Student: The target is a nuclear transport factor 2 family protein from Nocardioides.

Target sequence: MDPHAPGPRSEAVLRRYAAALDARDWHDLAGCLAPDFTSLLVHTGERFDALGHVALTRDYPGAWRVTLEDVVTDGVRAAGRARVTDGASTFHVALFATVGGDALVELVEVWTESEQPPPDRST

Starting nanobody, numbered sequentially along the chain: QVQLVESGGGLVQSGDSLRLSCTASGRIEDFLFVGWYRQAPGKRRELVADIGFFGYKDYADSVKGRFTISRDNTKDTVYLQMNSLKPEDTAVYYCNALAIYDSEDYWGKGTQVTVSS

Predicted complex (target, then binder):
Amino acid sequence: MDPHAPGPRSEAVLRRYAAALDARDWHDLAGCLAPDFTSLLVHTGERFDALGHVALTRDYPGAWRVTLEDVVTDGVRAAGRARVTDGASTFHVALFATVGGDALVELVEVWTESEQPPPDRST
Amino acid sequence: QVQLVESGGGLVQSGDSLRLSCTASGRIEDFLFVGWYRQAPGKRRELVADIGFFGYKDYADSVKGRFTISRDNTKDTVYLQMNSLKPEDTAVYYCNALAIYDSEDYWGKGTQVTVSS
Repeated sequence: MDPHAPGPRSEAVLRRYAAALDARDWHDLAGCLAPDFTSLLVHTGERFDALGHVALTRDYPGAWRVTLEDVVTDGVRAAGRARVTDGASTFHVALFATVGGDALVELVEVWTESEQPPPDRST
Repeated sequence: QVQLVESGGGLVQSGDSLRLSCTASGRIEDFLFVGWYRQAPGKRRELVADIGFFGYKDYADSVKGRFTISRDNTKDTVYLQMNSLKPEDTAVYYCNALAIYDSEDYWGKGTQVTVSS
């Protein structure tokens, strides 16, 4: 590993994607997605192309903030963990990204339900 | 390349209604959003209303309950129904749309709305 080289390309693309999403910068967000981009929402089985994916986010009501909390990568693929909140409800999402060139080709999302208080585990 | 053409502006009295139309030269349903901005003299251009790909409608607080945005995909047209108009609504109204992979938003040339007291 060259210690002066930029970080892995897949990590950089995923971080740019999350930042654009958080900023609601639809132009930058679309620029993160390849023309043949596809996404899968695992918990619903829904699949989207680039337009549908961006539109799903934009058209969802509320003032959502996105924080990418961790990223691991093998260079081409990255797995990220993000926190998504409007201040009242908080969700966590695992993001499995595949990169081609400087853009996402595939994004698989695994969402939690809304954050809940810890269950009572006393006996 | 898509062109957006506004119509329906004019001079009306306070309390009157107007309906603006924005017709696209391409398929309106292929945009991430289509909507309306307005600019009054000496003010910044501000969002009035837009309608997204999945049909979600967003309105500026100053127009909620008075303005209604709608879309007719068969005519490639977006409408802004403006009821209970006030002098503060006086502005040039611009149609605006974003196609996801184009480098810039599309803008119409604008239509003047003037509300006299």

Tutor: All structures and outcomes here are predicted rather than measured, and real binding may differ.

Student: What happens when the binder takes Asp30 to Ile, Phe31 to Trp and Gly55 to His?

Tutor: Predicted binding is greatly reduced. Originally, Asp30 and Phe31 in CDR1 only graze target Leu51, and Gly55 in CDR2 brushes target Asp59. The variant cannot be placed reliably on the target, and those faint contacts don't explain why.

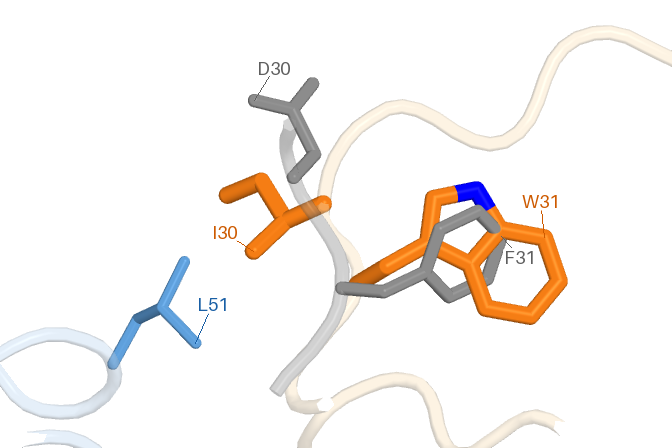
Asp30 to Ile and Phe31 to Trp near target Leu51, with old side chains gray, new ones orange and target residues blue. These views use one predicted model apiece and draw its polar contacts as dashes; the text goes by what most predictions agree on, which may be fewer bonds.

Student: What about Asp50 to Trp, Gly52 to Glu and Tyr101 to Trp?

Tutor: Predicted affinity decreases sharply, with no dependable binding arrangement. In the starting design, Asp50 forms a salt bridge with target Arg58, which tryptophan cannot keep. Binder Gly52 lies near target Arg58 and Asp59, while Tyr101 hydrogen-bonds to the backbone of target Leu33 and Ala34. Any of the swaps could be responsible.

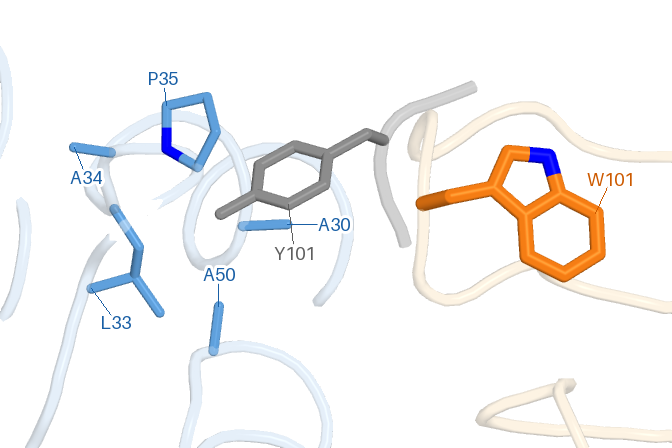
Tyr101 to Trp, overlaid on the earlier pose, with target Ala30, Leu33, Ala34, Pro35 and Ala50.

Student: And binder Gly52 to Ser with Phe54 to Asn?

Tutor: Predicted binding is much reduced. Phe54 rests against target Ala55, Leu56 and Asp59, and a small, polar asparagine probably covers that patch poorly. Serine might also crowd the space glycine leaves, but the variant's placement is too uncertain to tell.

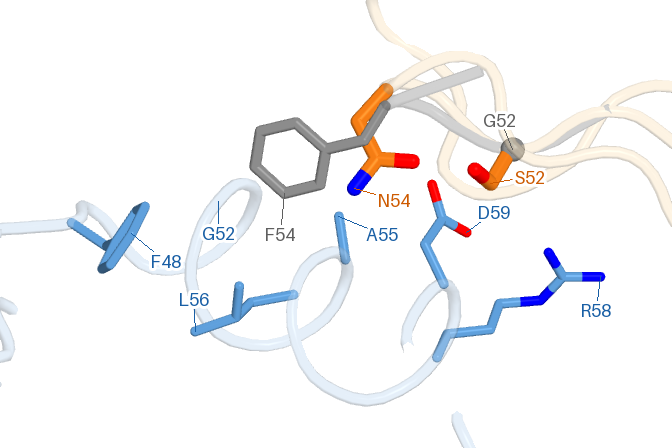
Phe54 to Asn and Gly52 to Ser, overlaid on the earlier pose, with target Ala55, Leu56, Arg58 and Asp59.

Student: How do Phe31 to Ile, Phe54 to Lys and Glu104 to Tyr fare?

Tutor: There is a large decrease in predicted affinity, and no trustworthy model of the complex. Phe31 and Glu104 only skim target Leu51 and His27, respectively. That makes position 54 the likelier cause, since a well-packed ring gives way to a flexible, charged chain.

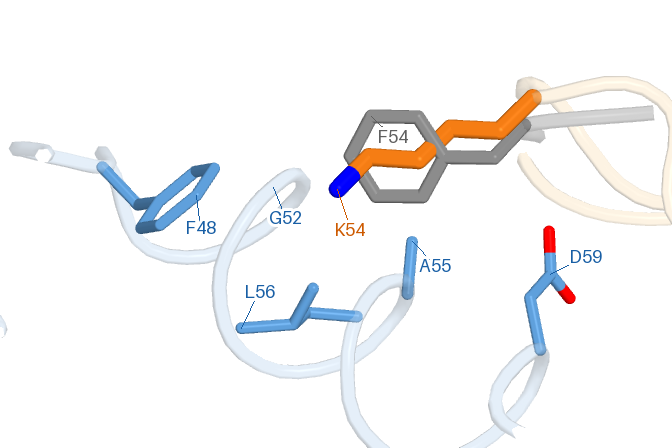
Phe54 to Lys, overlaid on the earlier pose, with target Ala55, Leu56 and Asp59.

Student: Suppose the swaps are Phe53 to Glu, Phe54 to Asp and Tyr56 to Thr.

Tutor: Predicted binding is severely reduced, so the starting design remains the running best. Besides Phe54, this removes the Phe53 ring from target Leu51 and Ala55, and the Tyr56 ring from target Asp59 and Pro61. No clear pose emerges, but stripping nonpolar surface while adding acids near an aspartate is plausibly costly.

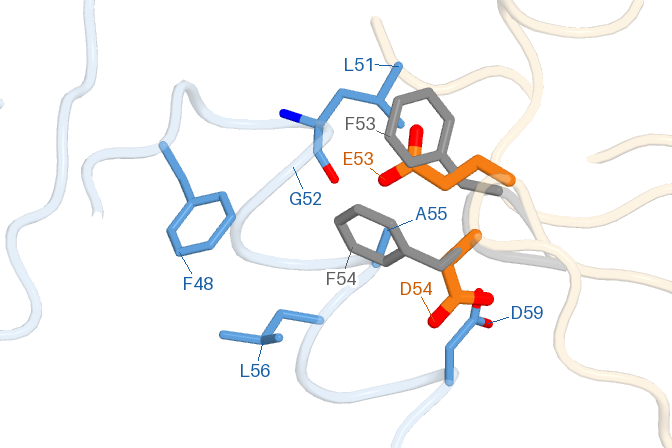
Phe54 to Asp and Phe53 to Glu, overlaid on the earlier pose, with target Leu51, Ala55, Leu56 and Asp59.

Student: What does Leu98 to Phe do alone?

Tutor: Predicted binding is improved, and this becomes the running best. Leucine at this CDR3 position hardly reaches target Trp26 and His27, whereas phenylalanine packs against both and against Ala30. The larger ring seems to fill spare room beside the target's aromatic residues. That apparently outweighs losses elsewhere, including hydrogen bonds from Tyr101 to target Ala34 and from Asp102 to target His27.

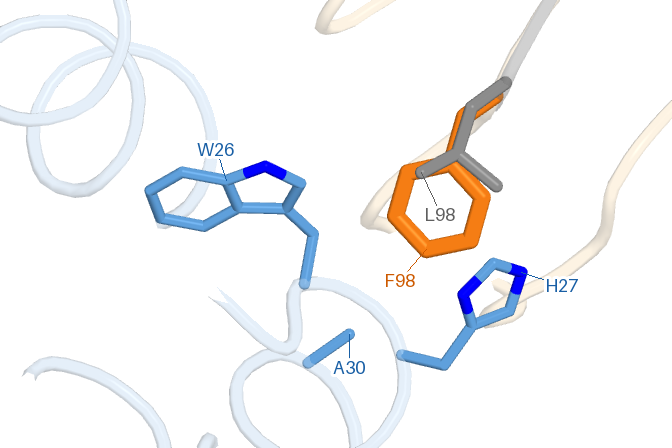
Leu98 to Phe beside target Trp26, His27 and Ala30.

Student: With Phe98 in place, what about Phe54 to Tyr and Tyr56 to Leu?

Tutor: Predicted affinity increases, and both swaps carry forward. Tyr54 keeps the ring's packing and the backbone hydrogen bond to target Asp59, and adds a hydrogen bond to the backbone of target Gly52. Binder Leu56 still meets target Asp59 but gives up Pro61. The added hydroxyl is a plausible source of the gain, though neither swap is tested alone.

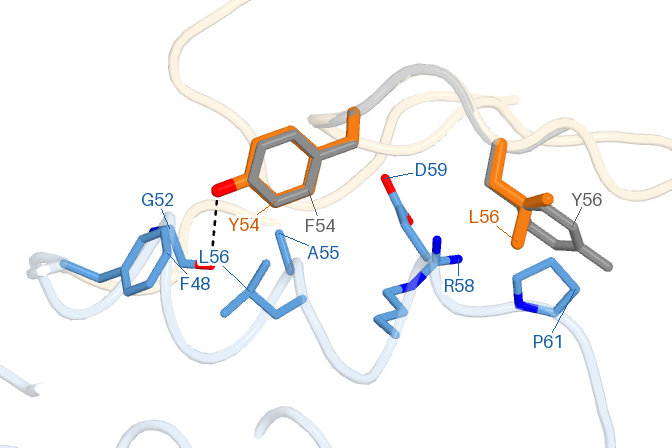
Phe54 to Tyr and Tyr56 to Leu with target Gly52, Ala55, Leu56, Asp59 and Pro61.

Student: How does Ser103 to Thr compare?

Tutor: Predicted binding is essentially unchanged, so serine stays. It lightly touches target His27, Ala30 and Gly31, while threonine, with its extra methyl group, settles against Ala30. That contact brings no evident benefit.

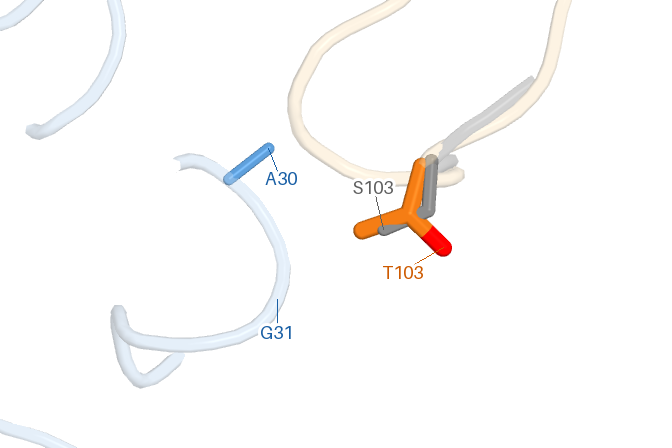
Ser103 to Thr beside target Ala30 and Gly31.

Student: What of binder Leu56 to Gly, Ile100 to Val and Tyr101 to Ala?

Tutor: Together they reduce predicted binding. Glycine loses the packing against target Asp59. Val100 keeps target Leu51 but trades Ala30 and Val54 for Ala50. In the running best, Tyr101 hydrogen-bonds to target Asp49 and lies against Ala50 and Leu51, whereas alanine makes no lasting contact. All three side chains shrink, so the cost could come from several places.

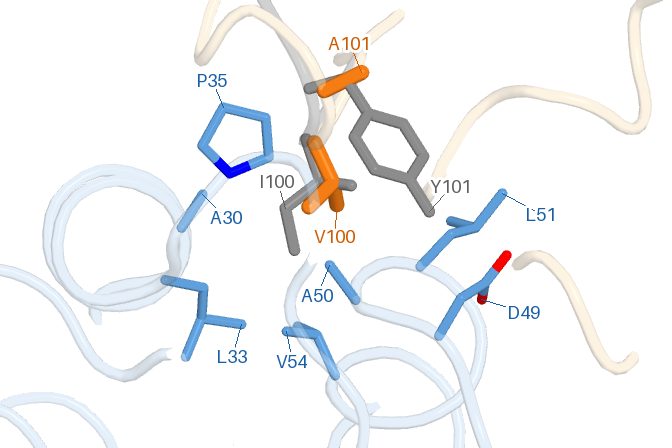
Ile100 to Val and Tyr101 to Ala with target Ala30, Asp49, Ala50, Leu51 and Val54.

Student: And binder Gly52 to Glu with Tyr54 to Asp?

Tutor: Predicted affinity decreases steeply, and the binder finds no convincing position. Aspartate removes the ring that covers target Ala55 and Leu56, and both new acids would sit near target Asp59. Lost packing, charge repulsion and crowding at the former glycine are all reasonable suspects.

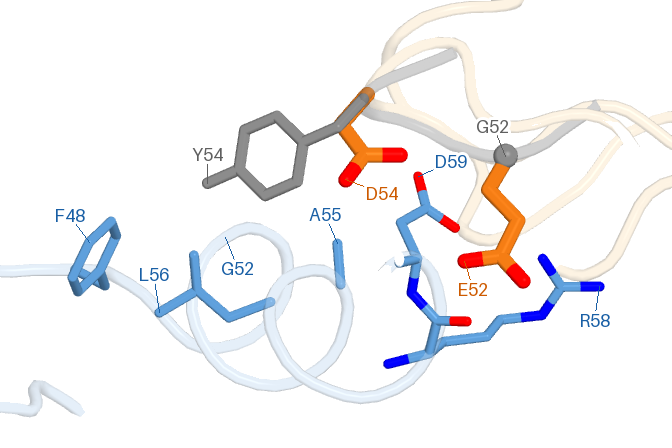
Tyr54 to Asp and Gly52 to Glu, overlaid on the earlier pose, with target Ala55, Leu56, Arg58 and Asp59.

Student: What comes of Ile100 to Val with Ser103 to Val?

Tutor: Predicted affinity stays about level, and the running best holds. Val100 again shifts toward target Ala50. Val103 packs against target His27, Ala30 and Gly31 and makes a backbone hydrogen bond to His27, while binder Asp105 loses its bond to that histidine. The gains and losses may cancel.

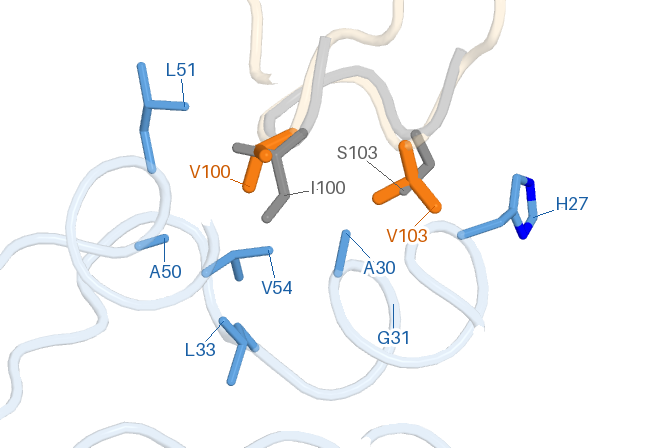
Ile100 to Val and Ser103 to Val with target His27, Ala30, Gly31, Ala50 and Leu51.

Student: How about Phe53 to Met with binder Leu56 to Ser?

Tutor: Predicted binding is reduced. Methionine still meets target Leu51 and Ala55, and serine still meets target Asp59, so their own contacts explain little. Nearby, Tyr54 loses its hydrogen bond to target Gly52, which may reflect a small shift in the loop.

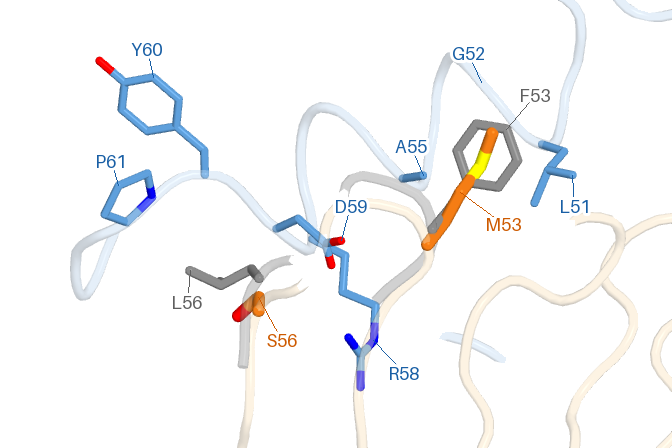
Phe53 to Met and Leu56 to Ser with target Leu51, Gly52, Ala55 and Asp59.

Student: What if Phe53 to Tyr accompanies Ile100 to Val and Tyr101 to Ala?

Tutor: That leaves predicted binding roughly unchanged, and nothing is kept. Tyr53 preserves phenylalanine's contacts. Ala101 loses its hold on the target, but Val100 reaches target Ala30, Ala50, Leu51 and Val54, and Ser103 gains a hydrogen bond to the backbone of target Gly31. The same CDR3 pair fares worse alongside Leu56 to Gly, suggesting that binder Leu56 matters or that Tyr53 compensates here.

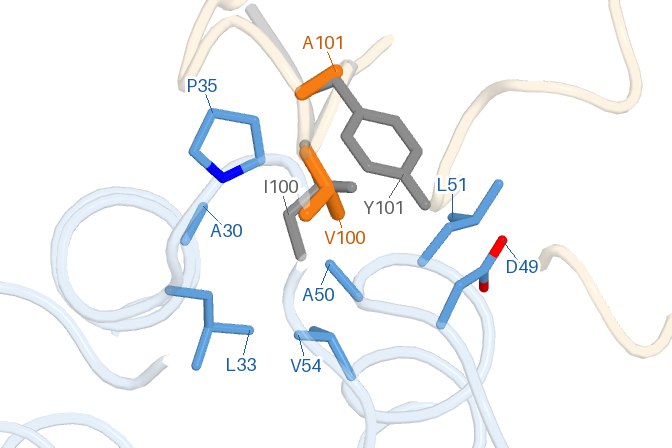
Ile100 to Val and Tyr101 to Ala near target Ala30, Asp49, Ala50, Leu51 and Val54.

Student: In CDR1, what do Leu32 to Phe and Phe33 to Tyr do?

Tutor: They greatly decrease predicted affinity. Phe32 touches the same target residues as leucine: Trp26, Leu51, Val54, Ala55 and Arg58. Tyr33 keeps target Arg58 but loses Trp26. That is a small change in contacts for so large a drop, so perhaps the enclosed site at position 32 accommodates a rigid ring poorly.

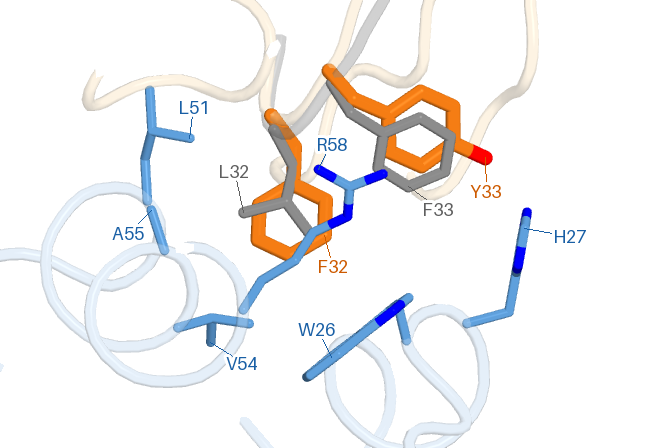
Leu32 to Phe and Phe33 to Tyr with target Trp26, Leu51, Val54, Ala55 and Arg58.

Student: What about Phe53 to His, Ala99 to Ser and Ser103 to Val?

Tutor: Predicted binding is improved, making this the running best. His53 retains the packing against target Leu51 and Ala55, and position 99 has no stable target contact before or after. Val103 adds packing against target His27 and Ala30, plus a backbone hydrogen bond to His27. Elsewhere, Tyr101 gains a bond to the backbone of target Leu51, while Tyr54 loses its bond to target Gly52, so that bond appears dispensable. No single swap can take the credit, especially as Val103 brings no net gain when paired with Val100.

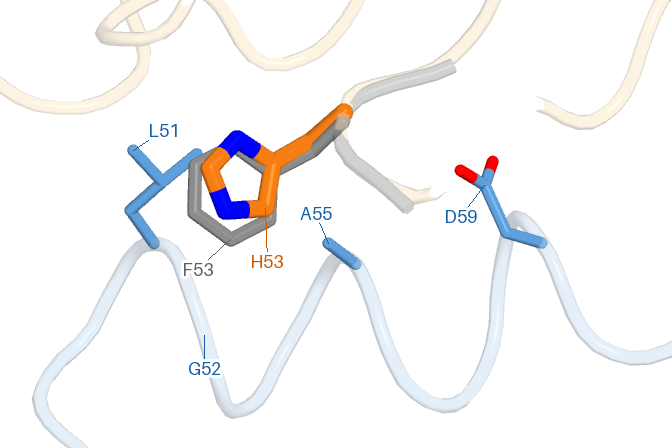
Phe53 to His with target Leu51, Gly52, Ala55 and Asp59.

Student: From there, how do Phe31 to Gly and Tyr101 to Gly fare?

Tutor: Predicted affinity decreases. Position 31 only grazes target Leu51 either way. Gly101 gives up tyrosine's contacts with target Asp49, Ala50 and Leu51, although Ile100 picks up target Ala50. Since alanine at 101 is tolerated in one variant, the missing ring may not be the whole story; the glycines could also loosen their loops.

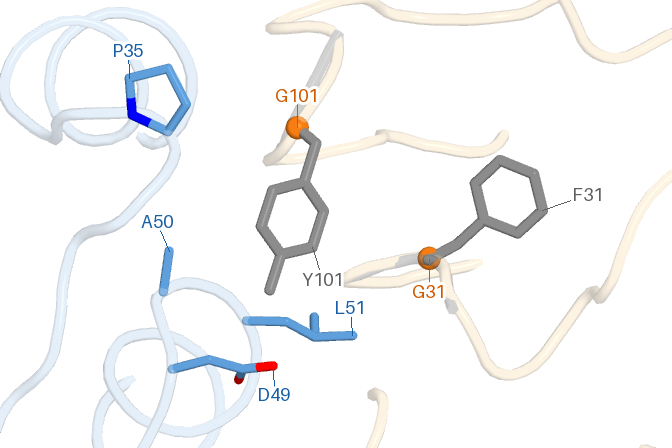
Tyr101 to Gly and Phe31 to Gly with target Pro35, Asp49, Ala50 and Leu51.

Student: And Asp50 to Glu with binder Leu56 to Phe?

Tutor: This pair reduces predicted binding. Glu50 keeps the salt bridge to target Arg58, and Phe56 lies against target Asp59 as leucine does. Tyr54 regains its bond to target Gly52 but stops packing against Asp59. The two larger side chains may nudge CDR2 into a poorer fit.

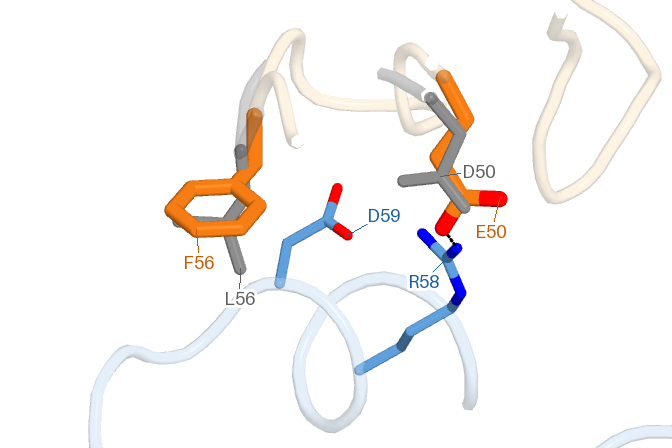
Leu56 to Phe and Asp50 to Glu beside target Arg58 and Asp59.

Student: What happens with Phe33 to Tyr and Tyr54 to Phe?

Tutor: Predicted binding is about the same, so the running best stands. Tyr33 again keeps target Arg58 and loses Trp26. Phe54 holds tyrosine's contacts and also packs against target Gly52, suggesting that the ring matters more than the hydroxyl. Tolerance of Tyr33 here also points to Leu32 to Phe as the likelier cause of the drop when those two are paired.

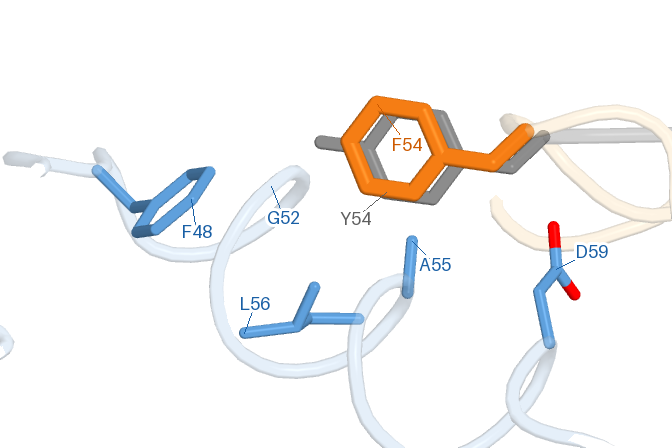
Tyr54 to Phe with target Gly52, Ala55, Leu56 and Asp59.

Student: Which design is best overall?

Tutor: The one carrying Phe53 to His, Phe54 to Tyr, Tyr56 to Leu, Leu98 to Phe, Ala99 to Ser and Ser103 to Val. Its predicted binding is greatly improved over the start, and its interface is modelled with confidence.

Its sequence is: QVQLVESGGGLVQSGDSLRLSCTASGRIEDFLFVGWYRQAPGKRRELVADIGHYGLKDYADSVKGRFTISRDNTKDTVYLQMNSLKPEDTAVYYCNAFSIYDVEDYWGKGTQVTVSS

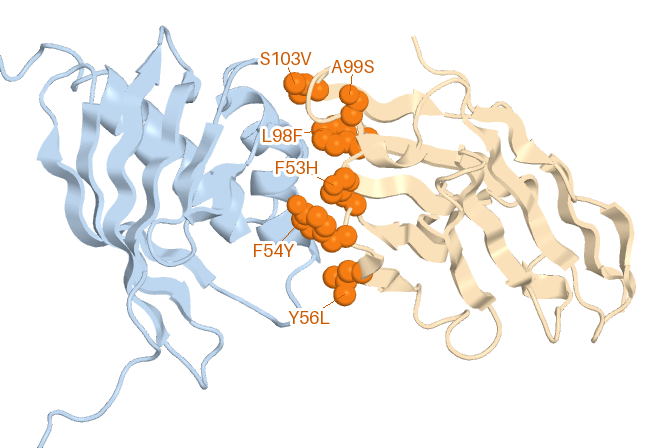
The whole final complex, with the target pale blue, the binder pale orange and side chains that differ from the start as orange spheres.

Student: So what does this target want from a binder?

Tutor: The predictions favor well-fitted, mostly nonpolar side chains across two helical stretches of the target. At target Trp26, His27 and Ala30, they favor an aromatic ring at binder position 98, the only gain traced to a single swap, with a small branched residue such as Val103 fitting alongside. Binder Leu32 and Ile100 bridge from that helix to target Leu51 and Val54, and aliphatic side chains appear to suit both. Tyr101 adds packing and hydrogen bonds around target Asp49 to Leu51, though it is replaceable in one combination.

Further along, the predictions favor phenylalanine or tyrosine at binder position 54 over target Ala55 and Leu56, a ring at binder 53 and leucine at binder 56. The CDR2 backbone hydrogen-bonds to target Asp59, while target Arg58 is held by a salt bridge from Asp50 and an aromatic ring at binder 33.

They disfavor charged or small polar residues at binder 54, added acids near target Asp59, extra bulk at binder 32 and glycine in place of contacting side chains. Every variant that replaces binder Asp50, Gly52 or Gly55 also has lower predicted affinity. These warnings all come from combined swaps, so the blame at any one position remains an inference.